Researcher: The target is a SnoaL-like domain protein from an unclassified Marinobacterium: MNQTSVKQYVELFENLTPDSVTQFESLVTPDVRFADPFNDVRGFSKMCEILTDMFERSEDPSFTVFEWCEQPEAAYVRWEFRAKLPVLGVFTTEGVSRLSINESGLITEHLDYWDSAPLYMKLPLLGRILRSIKAKMALPS

The starting binder is a 115-residue nanobody: QLQLVESGGGLVQAGGSMRLSCAASRNISTLYMGWHRQAPGKQRELVAKIFFTDIDYADSVKGRFTISRDNTKNTVYLQMNSLKVEDTAVYYCAAKGVRDIDPYWGQGTQVTVSS

How does it sit?

Modeller: Every structure and binding outcome here is predicted rather than measured. Numbering runs sequentially along each chain, with no antibody scheme.

The nanobody covers a helical patch rich in acidic residues. In CDR1, Arg26 and Thr30 engage target Glu56, while Ser29 and Tyr32 hydrogen-bond to target Asp19 and Glu49, respectively. In CDR2, Phe51 and Phe52 meet around target Cys48, Thr53 reaches target Glu25, and Asp54 touches target Ser45. In CDR3, Val98 and Arg99 both lie against target Asp53.

Researcher: Might the phenylalanine 52 to isoleucine mutant be expected to bind more poorly?

Modeller: No, predicted binding is similar, so the starting design remains the parent, the best so far. Phe52 touches target Val21, Thr22 and Cys48; isoleucine keeps Cys48 but trades the others for Phe44 and Ser45. CDR2 gains backbone hydrogen bonds to target Ser45 while CDR1 loses contacts, which may even out.

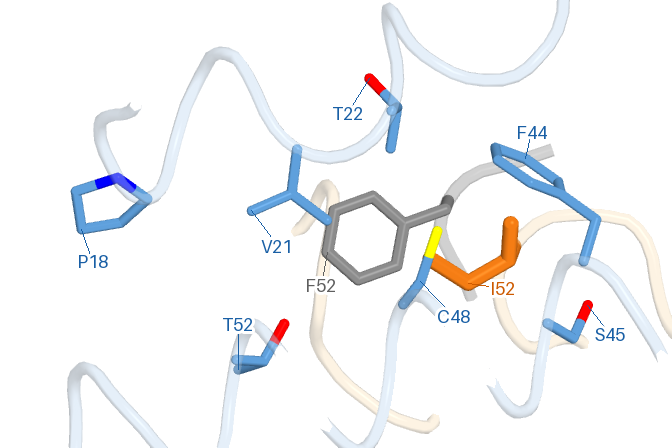
Phenylalanine 52 to isoleucine, with the old side chain gray, the new one orange, and target residues including Val21, Phe44 and Cys48 blue. In every panel, a dashed line is a polar contact in that particular model; a bond that most other predictions lack is treated as absent in the text.

Researcher: Does arginine 99 to histidine do anything to binding at all?

Modeller: Yes, it is predicted to weaken it. Histidine hydrogen-bonds to target Asp53 and Arg57, but the salt bridge to Asp53 disappears, as does binder Arg26's to target Glu56. Mostly neutral histidine probably cannot replace that attraction, even though it avoids a like charge beside Arg57.

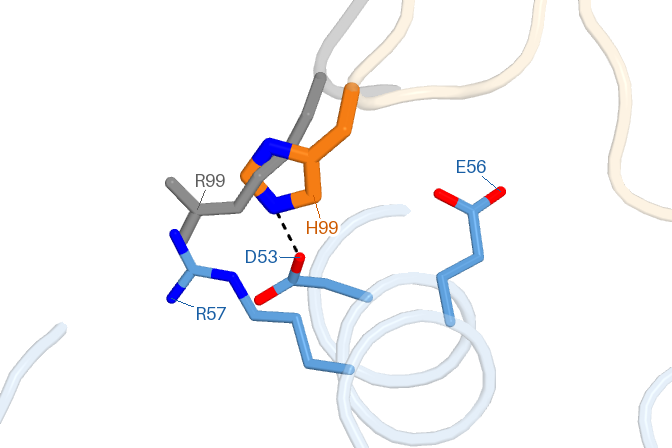
Arginine 99 to histidine, with target Asp53, Glu56 and Arg57.

Researcher: Would dropping arginine 99 to phenylalanine mean missing a better binder?

Modeller: No, predicted binding declines sharply. This mutant cannot be placed reliably on the target, so its contacts are unknown. Losing the charge that pairs with target Asp53 is a plausible cause.

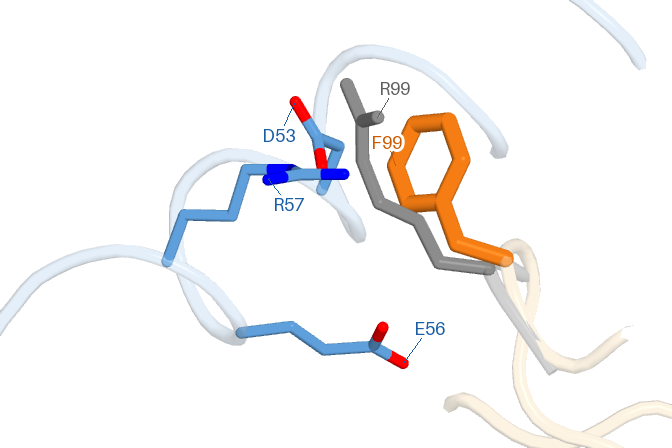
Arginine 99 to phenylalanine, with target Asp53, Glu56 and Arg57.

Researcher: Could glycine 97 to arginine boost affinity?

Modeller: Yes, a boost is expected, and this mutant becomes the parent. The CDR3 glycine has no stable target contact; arginine just grazes target Glu56, while binder Val98 loses touch with target Asp53. Those contacts hardly explain the gain, though extra positive charge may suit this acidic surface.

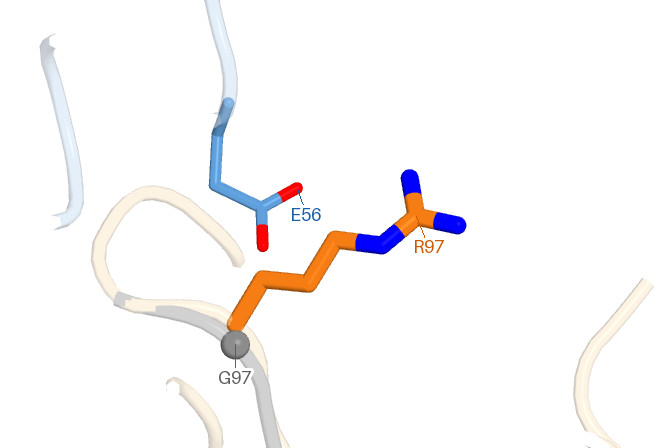
Glycine 97 to arginine, with target Glu56.

Researcher: Does isoleucine 101 to proline leave binding unchanged?

Modeller: Yes, computed binding is about the same, and the parent stays. Neither residue holds a target contact at this CDR3 position. Elsewhere, binder Phe51 picks up target Ser45, while binder Tyr32 and Thr53 lose some contact.

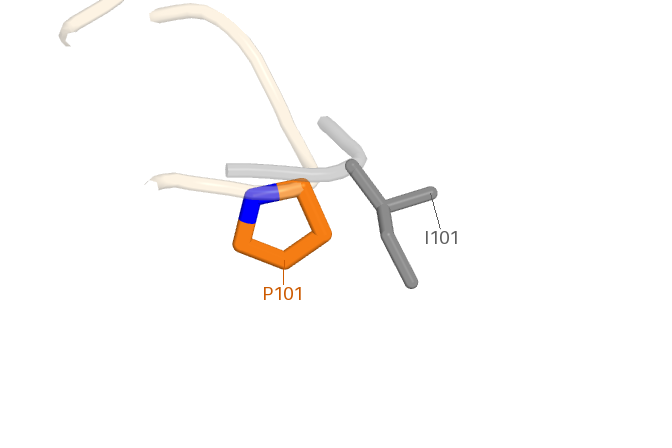
Isoleucine 101 to proline, with no target residue near enough to draw.

Researcher: Might serine 29 to threonine make binding poorer?

Modeller: No, it is predicted to bind better, so the swap joins Arg97 in the parent. Threonine keeps serine's hydrogen bond to target Asp19 and also nestles against target Pro18 and Asp19. Its extra methyl group probably improves the fit without sacrificing the hydroxyl.

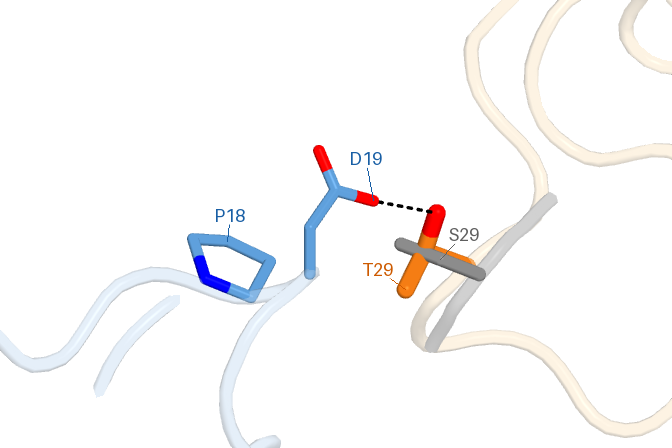
Serine 29 to threonine, with target Pro18 and Asp19.

Researcher: Does tyrosine 32 to alanine affect binding at all?

Modeller: Yes, modelled binding weakens. Tyrosine both rests against target Glu49 and hydrogen-bonds to it, whereas alanine seems too short to reach. Binder Val98 regains target Asp53, apparently without making up the loss.

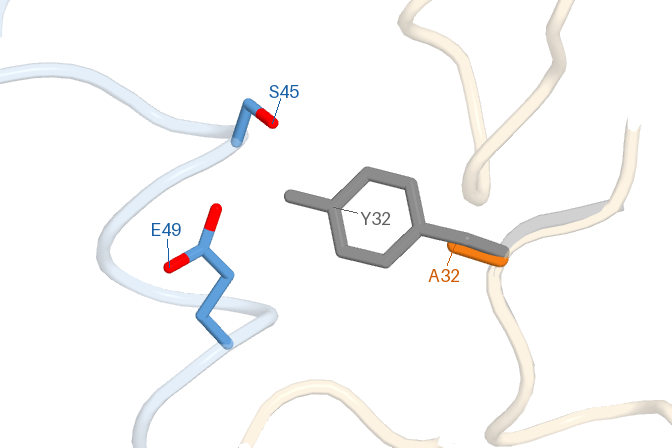
Tyrosine 32 to alanine, with target Ser45 and Glu49.

Researcher: Would leaving out phenylalanine 51 to isoleucine mean missing a better binder?

Modeller: No, it is expected to bind about the same, so the parent stands. Isoleucine keeps target Glu49, loses Cys48 and adds a backbone hydrogen bond to target Ser45. The nanobody shifts, and new CDR2 contacts may offset those lost by its Arg26 and Thr29.

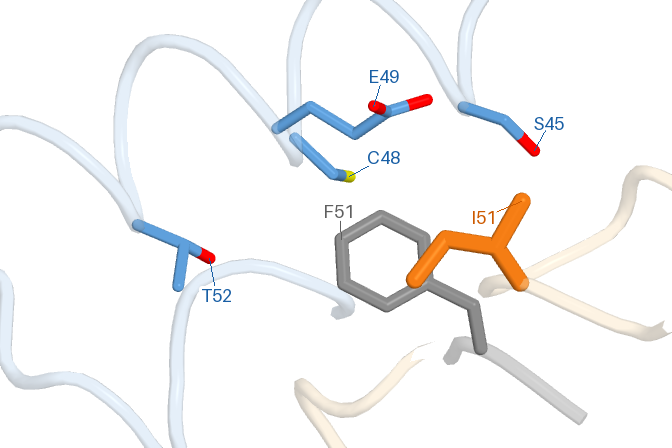
Phenylalanine 51 to isoleucine, with target Ser45, Cys48, Glu49 and Thr52.

Researcher: Could phenylalanine 52 to leucine boost affinity?

Modeller: No, predicted binding stays level, and the parent keeps phenylalanine. That ring now touches target Val21, Thr22, Cys48 and Thr52, and leucine retains all but Val21, with some reshuffling elsewhere. Together with the isoleucine mutant, this suggests that hydrophobic bulk matters more here than aromaticity.

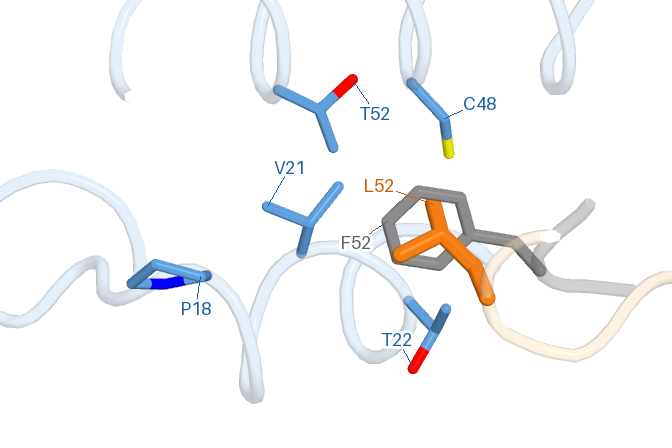
Phenylalanine 52 to leucine, with target Val21, Thr22, Cys48 and Thr52.

Researcher: Does threonine 53 to histidine leave binding unchanged?

Modeller: Yes, little change is predicted, so it is not carried forward. Histidine preserves the hydrogen bond to target Glu25 but leans on target Thr22 instead of Glu25. Either polar side chain appears adequate.

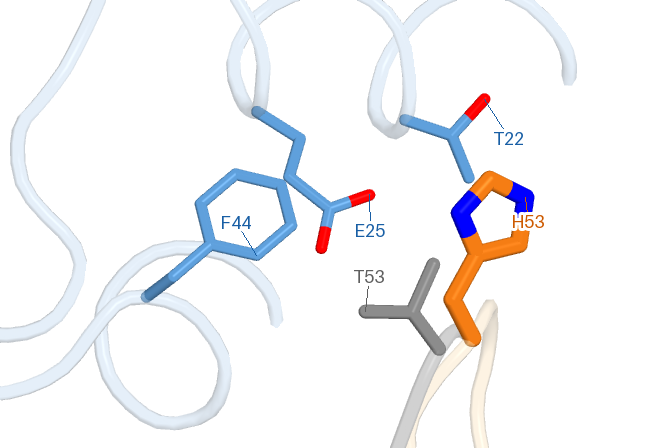
Threonine 53 to histidine, with target Thr22, Glu25 and Phe44.

Researcher: Might the arginine 26 to tyrosine mutant bind more poorly?

Modeller: Yes, poorer binding is expected. Arginine's salt bridge to target Glu56 goes, and tyrosine finds no lasting contact. Binder Thr30 also loses its hydrogen bond to Glu56, so the cost may reflect a wider loosening of CDR1, despite added contacts from binder Val98.

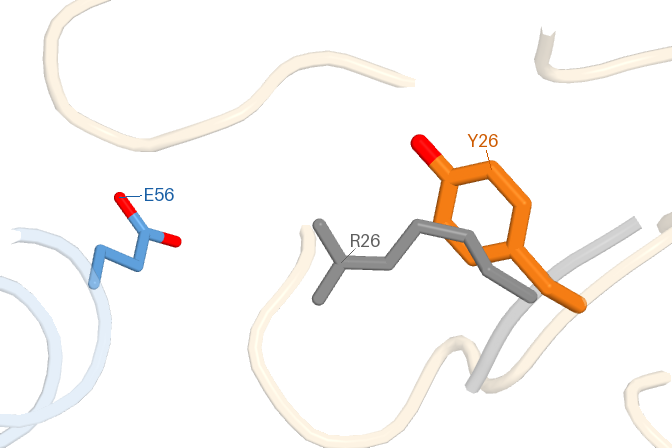
Arginine 26 to tyrosine, with target Glu56.

Researcher: Does phenylalanine 52 to serine do anything to binding?

Modeller: Yes, it weakens predicted binding. Of the ring's target partners, serine keeps only Cys48, and binder Thr53 loses its hydrogen bond to target Glu25. A small polar residue probably leaves bare a surface that phenylalanine, leucine or isoleucine can cover.

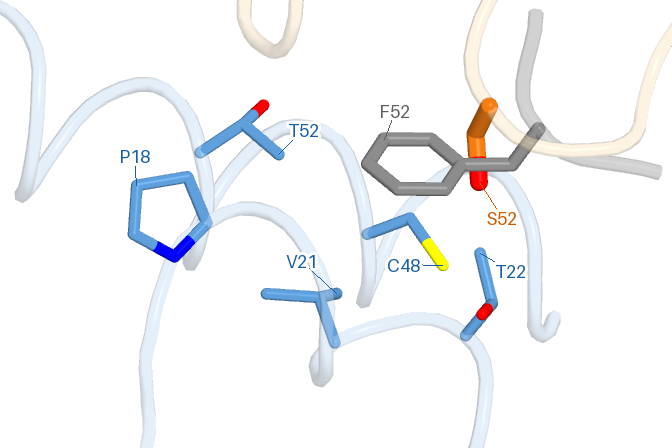
Phenylalanine 52 to serine, with target Val21, Thr22, Cys48 and Thr52.

Researcher: Would dropping arginine 99 to aspartate mean missing a better binder?

Modeller: No, computed binding falls steeply. The salt bridge with target Asp53 gives way to neighbouring negative charges, and contact with target Arg57 is lost. As with histidine and phenylalanine, the likely lesson is that Asp53 favors a positive partner.

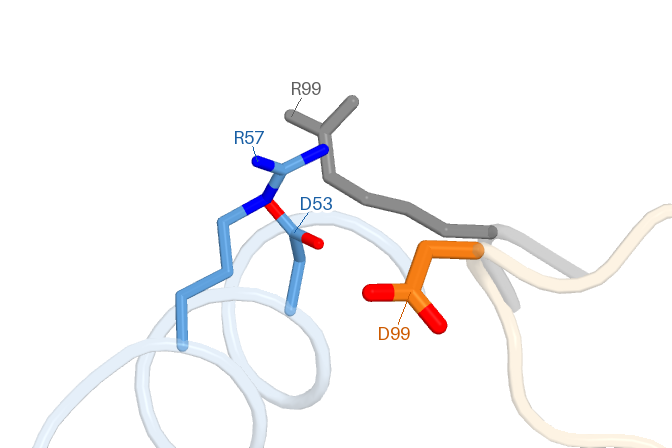
Arginine 99 to aspartate, with target Asp53 and Arg57.

Researcher: Could threonine 30 to asparagine boost affinity?

Modeller: Yes, a large boost is predicted, making this the new parent. Both residues touch target Pro18 and Thr52, but asparagine gives up target Glu56 and hydrogen-bonds to Thr52 and the backbone of Pro18. Its amide, able to donate and accept hydrogen bonds, may bridge these two stretches of helix.

Binder Asn27 and the Phe51 backbone also gain hydrogen bonds, to target Asp19 and Ser45 respectively. Binder Thr29 leaves target Pro18 and Asp19 for Thr22, and binder Arg26 loses its salt bridge, so the benefit may involve the whole rearrangement.

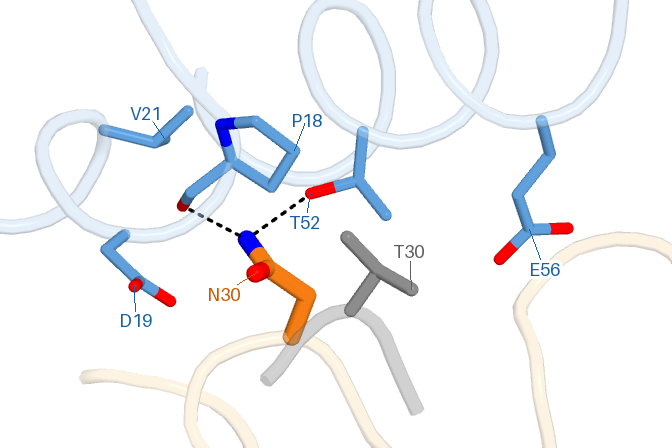
Threonine 30 to asparagine, with target Pro18, Asp19, Thr52 and Glu56.

Researcher: Does asparagine 30 to tyrosine leave binding unchanged?

Modeller: No, predicted binding goes far down. No trustworthy arrangement of the complex emerges, so tyrosine's contacts cannot be read. Its ring may be too large for the space by target Pro18 and Thr52, which accepts threonine or asparagine.

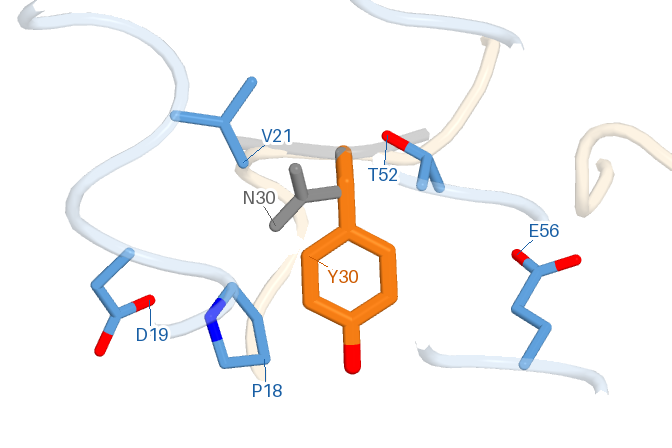
Asparagine 30 to tyrosine, with target Pro18, Asp19, Thr52 and Glu56.

Researcher: Which design is best overall?

Modeller: The one combining glycine 97 to arginine, serine 29 to threonine and threonine 30 to asparagine. It is predicted to bind far better than the start, with a confidently modelled interface. Its sequence is: QLQLVESGGGLVQAGGSMRLSCAASRNITNLYMGWHRQAPGKQRELVAKIFFTDIDYADSVKGRFTISRDNTKNTVYLQMNSLKVEDTAVYYCAAKRVRDIDPYWGQGTQVTVSS

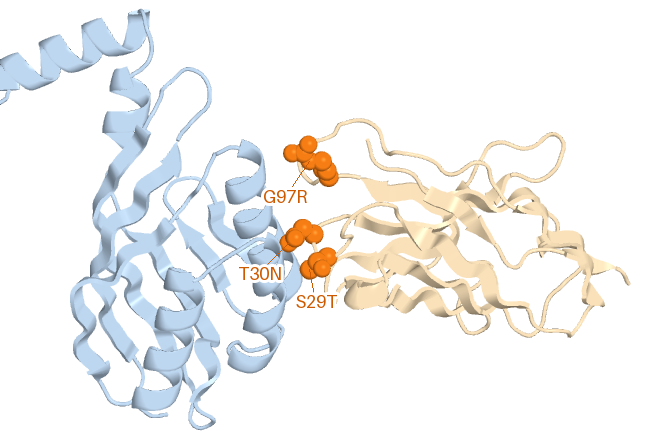
The whole final complex, with the target pale blue, the binder pale orange, and side chains that differ from the start as orange spheres.

Researcher: What does this target want from a binder?

Modeller: In CDR3, the predictions favor positive charge: Arg99 paired with target Asp53, and Arg97 near target Glu56. In CDR1, they favor the compact amide of Asn30 between target Pro18 and Thr52, and Tyr32 reaching target Glu49. Binder Thr29 and Arg26 are preferred over serine and tyrosine respectively, though both comparisons precede the rearrangement that comes with Asn30.

In CDR2, they favor a sizeable hydrophobic residue at position 52 against target Cys48 and its neighbours. Binder positions 51, 53 and 101 tolerate the swaps tried. The predictions argue against removing or reversing the binder's charge at 99, shrinking its side chains at 32 or 52, or placing a bulky ring at 30.